Sequence changes in a minibinder against PqqA binding protein

The target is PqqA binding protein from Alphaproteobacteria.

Target sequence: MTDILKINESIVPKFPKHVRFRFNKPRKEWVILAPERLVKMDPIAVEILQLVDGERTVKNIASELSEKFNAPLETILADVIEMLQDLSDKGFIEENG

Starting binder sequence: QKRLKKFEFKELFPKEDAKLIRKLFKEYYGIDNEEVYYYFILAVYQKLLERKEEKGEDYLSFNESELEEVVKEVFKNNGLSILFYLLLQ

Co-folded model of the target and the binder:
């Protein structure tokens, strides 16, 4: 039995202790830093990750983005879940208990 | 109206290159500090891009010898300044 995290609207995502989400000033781009990885984020992923604070639920994040971009909540929520699931599978996102 | 779609994440280093950079970082600094390391690897990335632009290449592809050369140069040029910056945090 494995305890693989399944991203859903109710969880509170956060960055693991050894993972950083940083603005790289010389390149003017956002990156995720991990012990053996440096990953460039596209602008849309940045919008989501800037709301990852260990306090907002996935639904809260999606609701804020839906209002900001005047887009359907259901569509935004699906995209947020998909992106956070991918990052969680890569070890860049975890649940805040 | 903006749609959120499939996302593109770009690994800026092959995993083996990132491992080599981390190994050399520990050898050069003699410490294992994540924040120093993270600033160091960003400086390495910047230097590699500068060399790529000088060569006119569109693709980040470096052999191990080239990568070691860049890492050594970054340490020589930035090693103390990175530590100094972090000590002021």
């Amino acid at each position: 039995m494995t305890d693989i995290l399944k991203i859903n609207e109710s969880i509170v995502p956060k960055f693991p202790k050894h993972v950083r989400f940083r603005f790289n000033k010389p390149r003017k781009e956002w990156v995720i830093l991990a012990p053996e990885r440096l990953v460039k984020m596209d602008p849309i992923a940045v919008e989501i990750l800037q709301l990852v604070d260990g306090e907002r639920t996935v639904k809260n994040i999606a609701s804020e983005l839906s209002e900001k971009f005047n887009a359907p909540l259901e569509t935004i929520l699906a995209d947020v879940i998909e992106m956070l699931q991918d990052l969680s599978d890569k070890g860049f996102i975890e649940e805040n208990g | 109206q903006k749609r959120l779609k499939k996302f593109e994440f770009k690994e800026l280093f092959p995993k083996e290159d990132a491992k080599l950079i981390r190994k050399l970082f520990k050898e050069y600094y003699g410490i294992d500090n994540e924040e120093v390391y993270y600033y160091f690897i960003l400086a390495v990335y910047q230097k590699l891009l500068e060399r790529k632009e000088e060569k006119g290449e569109d693709y980040l592809s470096f052999n191990e010898s080239e990568l070691e050369e860049v890492v050594k140069e970054v340490f020589k040029n930035n090693g103390l300044s990175i530590l100094f910056y972090l000590l002021l945090q």

All structures and effects on binding come from a predictive model's assessment of the interface, and none is measured.

Round 1. The starting design is the first reference, and the change is F9N, in the binder's strand. F9 packs against target M41, A45, M83 and L87. Predicted binding is far weaker, and the model cannot place the binder reliably. At this stage the interface probably depends on the ring covering that hydrophobic patch, which a small polar amide cannot do.

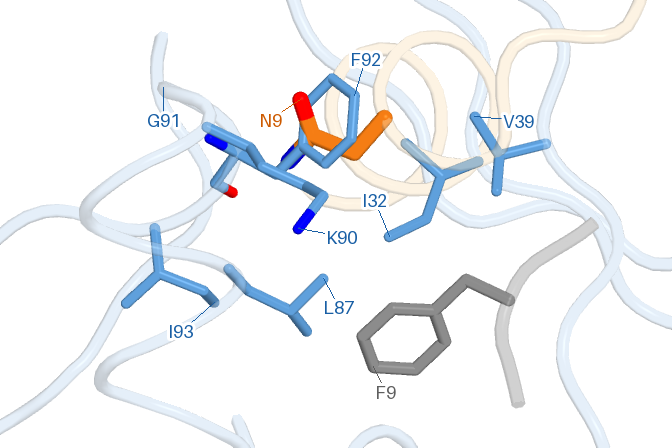
F9N with target V39, L87 and F92, showing the old side chain in gray, the new one in orange and target residues in blue. Here and below, any dashes link polar atoms that lie close in one sampled model; the text counts only contacts that most of the models share.

Round 2. F7N changes a binder loop residue that lies against target I44, A45, I48, D79 and M83. The change is computed to be strongly unfavorable. No dependable bound arrangement emerges, likely because asparagine is too small and polar for this mostly nonpolar surface.

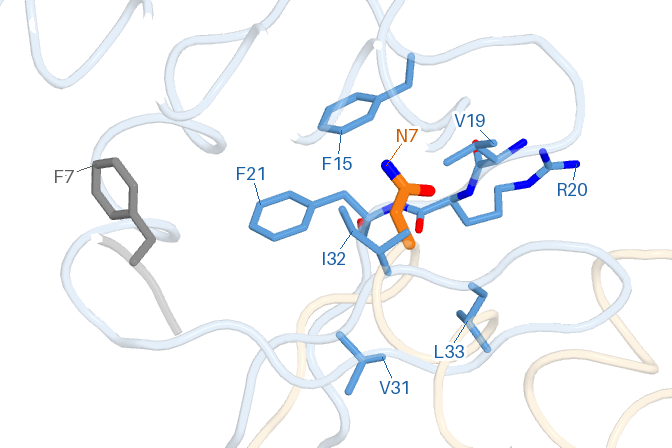
F7N, with target F15, F21, V31 and L33 among the residues drawn.

Round 3. F7N is now paired with D58S. F7 covers the patch around target I44 and M83, while binder D58 sits in a loop with no consistent target contact. Predicted binding is again much weaker than for the reference, and the placement is uncertain. Loss of the ring could account for this alone, and D58S offers no evident rescue.

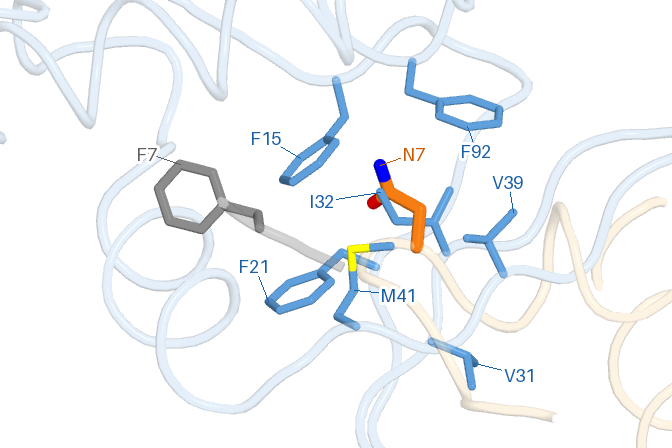
F7N, shown with target V31, V39, M41 and F92.

Round 4. L12T and K15N come together. Binder L12, in the loop after the strand, forms a backbone hydrogen bond with target L38 and packs against L38 and K40; K15, in binder helix 1, only grazes target E36. The pair is predicted to weaken binding greatly, leaving no trustworthy model of the complex. A hydroxyl may suit the nonpolar contact at position 12 poorly, but the two effects cannot be separated.

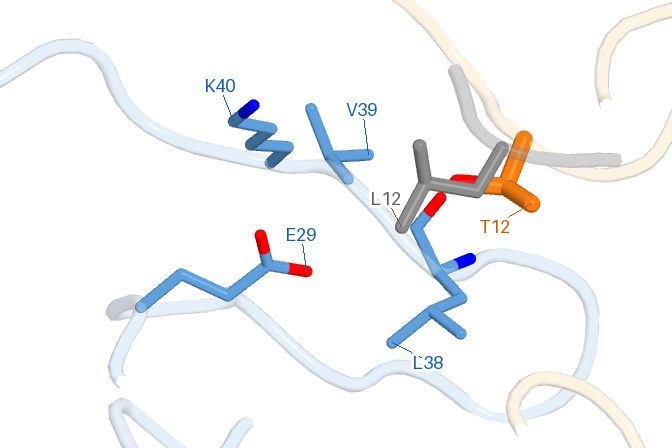
L12T with target E29, L38, V39 and K40.

Round 5. Q46N and L49M both fall in binder helix 2, where Q46 brushes target P26 and R27, and L49 rests on R27. Predicted binding is much stronger. N46 hydrogen-bonds to target N24 and packs against P26 and R27, M49 keeps the R27 contact, and binder E53 gains a salt bridge to the same arginine. The shorter amide and flexible methionine may let the helix settle more closely, though neither can be credited alone. Both changes enter the reference.

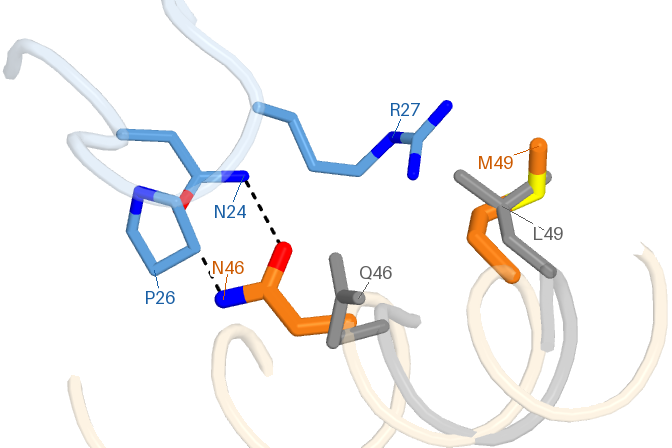
Q46N and L49M with target N24, P26 and R27.

Round 6. E11Q and E53I replace two binder glutamates: E11, on the strand, forms a salt bridge with target R37, and E53, in helix 2, forms one with target R27. Together they are computed to be highly unfavorable. The model finds no convincing placement, plausibly because neither neutral replacement can complement an arginine's charge.

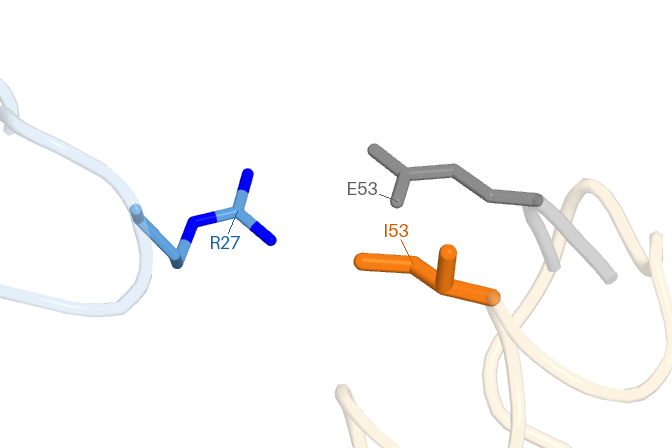
E53I with target R27.

Round 7. Y39P changes a residue within binder helix 2 that makes only marginal contact with target R22. Predicted binding is far weaker, and the complex is poorly defined. With so little contact to lose, the likely cause is structural: proline lacks the backbone NH needed for helical hydrogen bonding and may distort this interface helix.

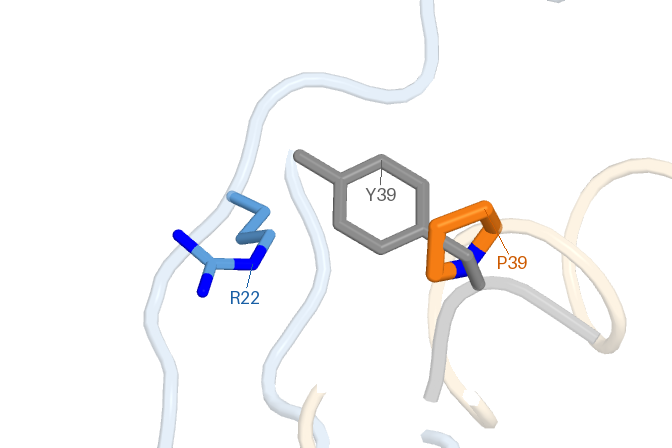
Y39P with target R22.

Round 8. L12Q alters only the binder leucine that pairs with the backbone of target L38 and packs against L38 and K40. This is predicted to weaken binding sharply. The binder shifts, and Q12 merely skims target R37 and L38. Binder F9 picks up target V39, but binder E34 loses its contacts with target H18 and R20. A nonpolar side chain at position 12 seems to help keep the chains aligned.

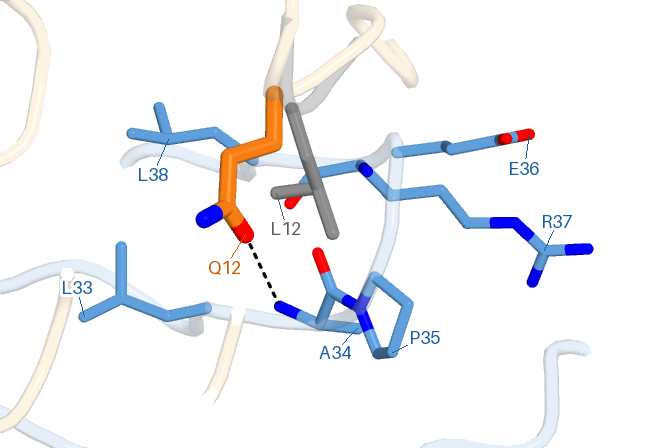
L12Q with target residues L33 through L38.

Round 9. F7Y and E8D change neighbors in the binder loop before the strand. In this reference F7 touches target I44, I48, D79 and M83, and E8 has a backbone hydrogen bond to target D42. The pair is computed to be very unfavorable and yields no reliable complex. The added hydroxyl may be costly to bury, or the shorter acid may disturb the loop.

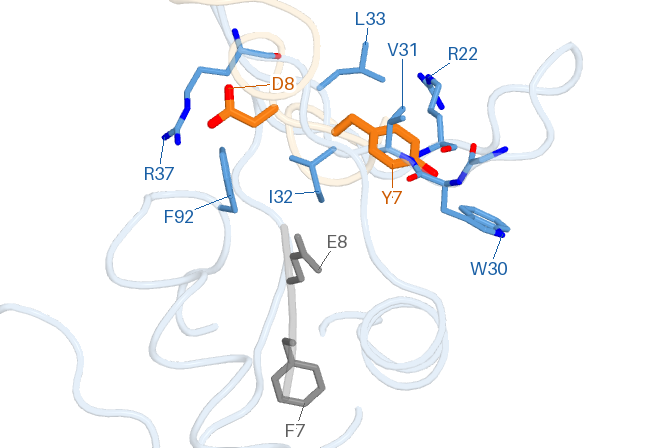
F7Y and E8D, shown with target W30, V31, I32 and R37.

Round 10. F9P replaces the binder ring lying on target M41, A45, M83 and L87. Predicted binding is much weaker, with the binder's position unresolved. Besides removing the ring, proline restricts the backbone, which probably disrupts the strand's pairing with the target.

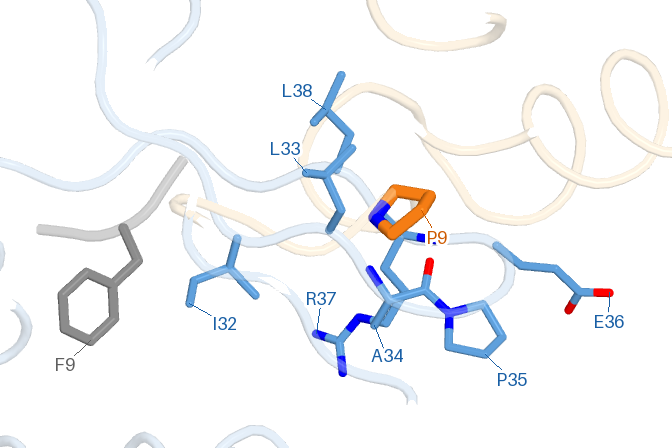
F9P with target residues I32 through L38.

Round 11. E34L changes a residue in binder helix 2 that packs against and hydrogen-bonds to target H18 and forms a salt bridge with target R20. The change is predicted to strengthen binding. L34 keeps only the packing on H18, while binder F9 gains contact with target V39. The contacts do not fully explain the gain, but leucine may cover the histidine without the cost of stripping water from a charge. E34L joins the reference.

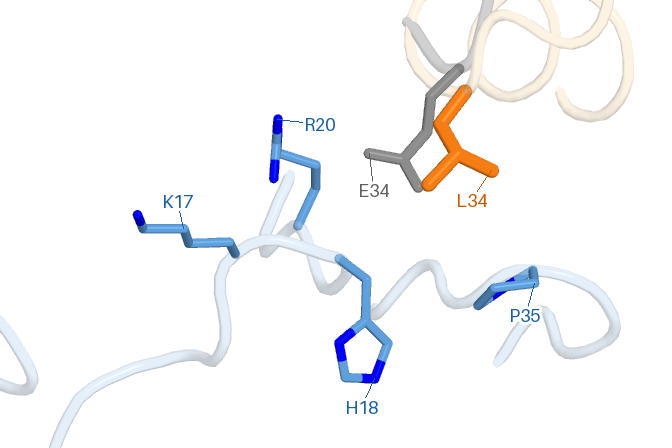
E34L with target K17, H18, R20 and P35.

Round 12. K5D reverses the charge of a binder loop residue that has no lasting contact with the target. Predicted binding is essentially unchanged. D5 also finds no steady partner, and binder F7 loses its contact with target A45. Position 5 probably faces solvent, and the reference keeps K5.

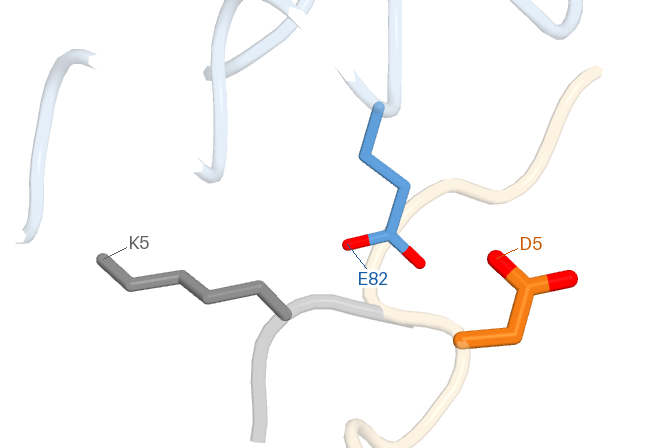
K5D with target E82.

Round 13. E11K and E53K reverse the binder charges that pair with target R37 and R27, respectively. The combination is predicted to weaken binding severely, and no credible placement remains. Lysines would be expected to repel both arginines. As in round 6, the result suggests that at least one acid matters, without showing which.

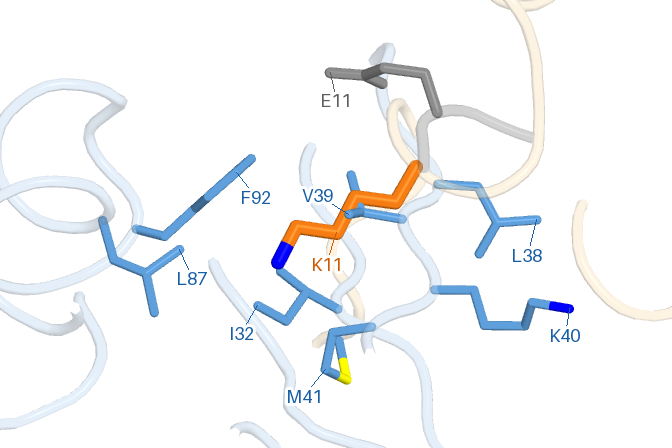
E11K, shown with target L38, V39, K40 and M41.

Round 14. E35D and N46A both lie in binder helix 2. E35 forms salt bridges with target R20 and R22; N46 hydrogen-bonds to target N24 and sits against P26 and R27. Predicted binding is far weaker, and the model is too uncertain to define new contacts. Aspartate may fall short of the arginines and alanine has no amide to offer N24, so either change could be responsible.

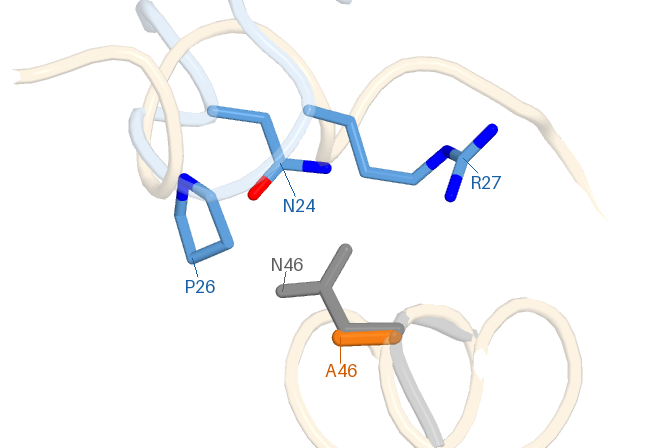
N46A with target N24, P26 and R27.

Round 15. F9N is tried on the current reference, where binder F9 touches target V39, M41, A45, M83 and L87. The change is computed to be about neutral. N9 still contacts target M41 and adds a hydrogen bond to the backbone of target D42, while binder F7 loses target A45. The contrast with round 1 suggests that the altered helix 2 now holds the binder well enough for asparagine to find a compensating bond. F9 stays in the reference.

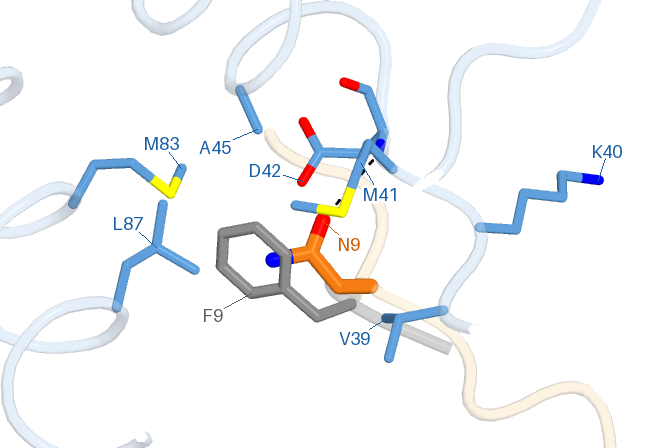
F9N with target M41, D42, A45, M83 and L87.

Round 16. F7L and L12K flank the binder's strand. F7 lies on target I44, A45, I48, D79 and M83, and L12 has its backbone bond to target L38 and its packing on L38 and K40. The pair is computed to be strongly unfavorable, with no well-defined complex. Leucine may underfill the site at position 7, and lysine at 12 would bring a positive charge beside target K40, but their shares are unknown.

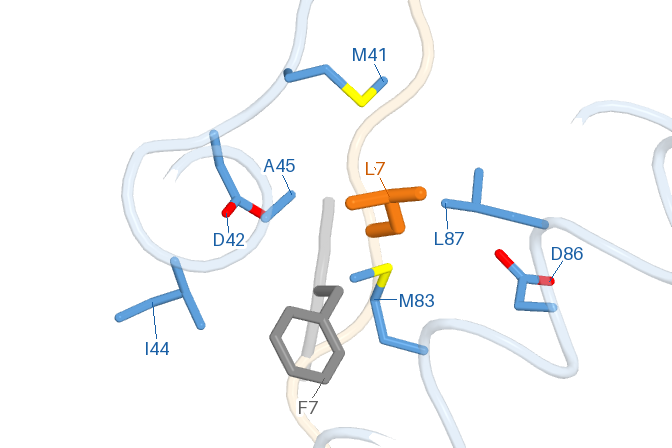
F7L with target M41, I44, A45 and M83.

Round 17. L12V shortens the binder side chain that rests on target L38 and K40. Predicted binding is stronger. V12 keeps both contacts and the backbone bond to L38, and binder Y45 gains a hydrogen bond to target K40. Valine is nonpolar, unlike the threonine, glutamine and lysine tried here, and its compact, branched shape may favor an extended backbone while leaving K40 room to reach Y45. L12V is carried into the reference.

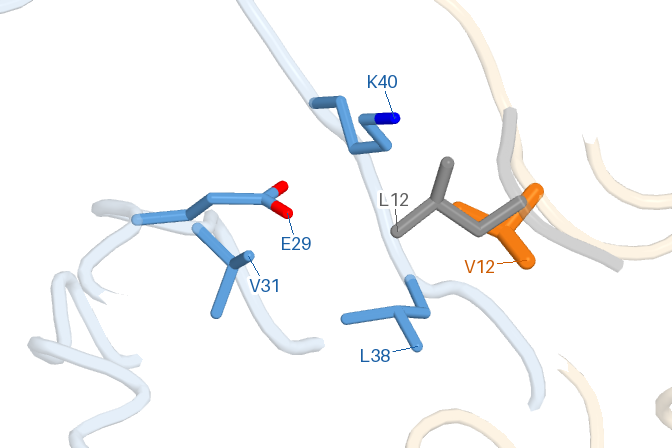
L12V with target E29, V31, L38 and K40.

Round 18. Y37F removes a hydroxyl in binder helix 2 that hydrogen-bonds to the backbone of target E36. The change is computed to be unfavorable. F37 hardly reaches E36, binder Y45 loses its bond to target K40, and binder N46 loses its packing on target R27, although binder L4 gains target I76. The hydroxyl probably helps position the helix.

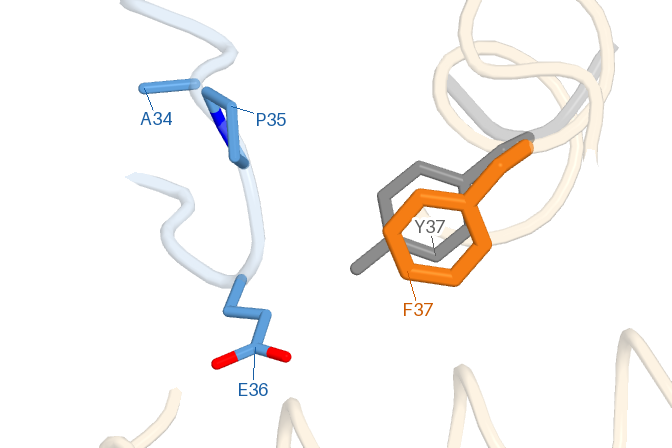
Y37F with target A34, P35 and E36.

Round 19. F7N is combined with K10T. Binder F7 covers target I44, A45, I48, D79 and M83, and K10, on the strand, pairs with the backbone of target K40. Predicted binding is weaker. N7 retains only A45 and M83, while T10 keeps the backbone bond and adds packing on K40. Binder R3 now touches target D79, and binder L4 reaches target I48 and F69, but binder F9 and Y45 lose their contacts with target A45 and K40, respectively. The rearranged loop seems unable to replace the ring, though the effect of K10T is not isolated. The reference stands.

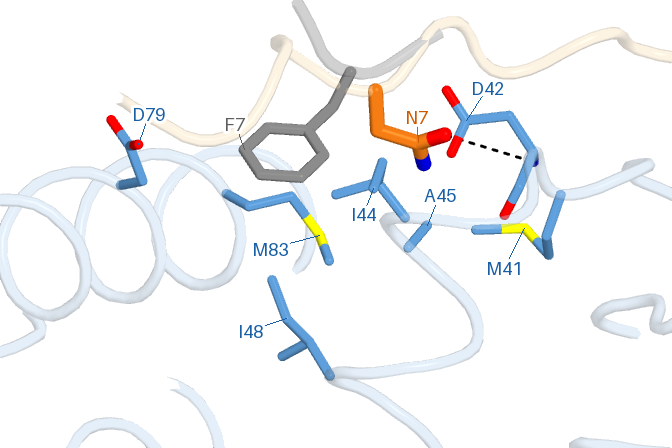
F7N with target I44, A45, I48, D79 and M83.

The best design is the reference from round 17, carrying L12V, E34L, Q46N and L49M. Its predicted binding is far stronger than that of the starting design, and its interface is modelled with confidence.

Final binder sequence: QKRLKKFEFKEVFPKEDAKLIRKLFKEYYGIDNLEVYYYFILAVYNKLMERKEEKGEDYLSFNESELEEVVKEVFKNNGLSILFYLLLQ

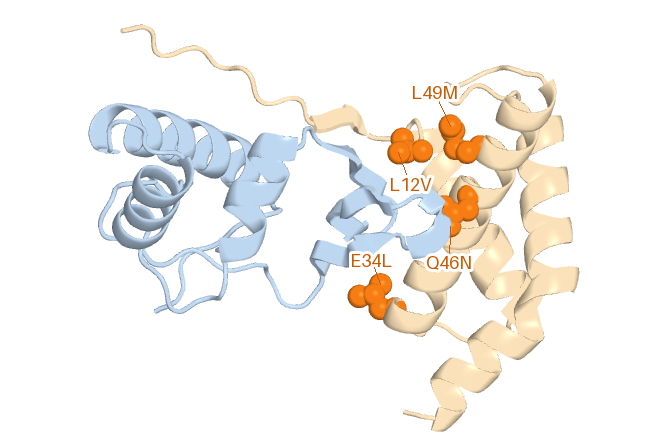
The whole final complex, with the target in pale blue, the binder in pale orange and the side chains that differ from the start as orange spheres.

Against this target, the predictions favor a binder that combines hydrophobic cover with strand pairing. Phenylalanine is preferred at binder position 7, over target I44, A45, I48 and M83. Binder F9 covers the adjoining patch around target M41 and L87, with asparagine tolerated only in a later design. The backbones of binder positions 8, 10 and 12 pair with target D42, K40 and L38, and position 12 does best with compact, nonpolar valine.

Along binder helix 2, the predictions favor leucine at 34 against target H18, tyrosine at 37 for its bond to the target backbone, and N46 together with M49 by target N24, P26 and R27. Binder Y38, L42 and Y45 pack around target L33 and L38, but are never varied. Glutamates at binder positions 11, 35 and 53 meet the target's arginines, although they are tested only in paired changes.

The predictions disfavor proline in the strand or helix 2, polar residues at binder positions 7 and 12, and neutralizing or reversing E11 and E53 together. They do not require every salt bridge to be kept, since predicted binding improves when the one at position 34 gives way to nonpolar packing alone.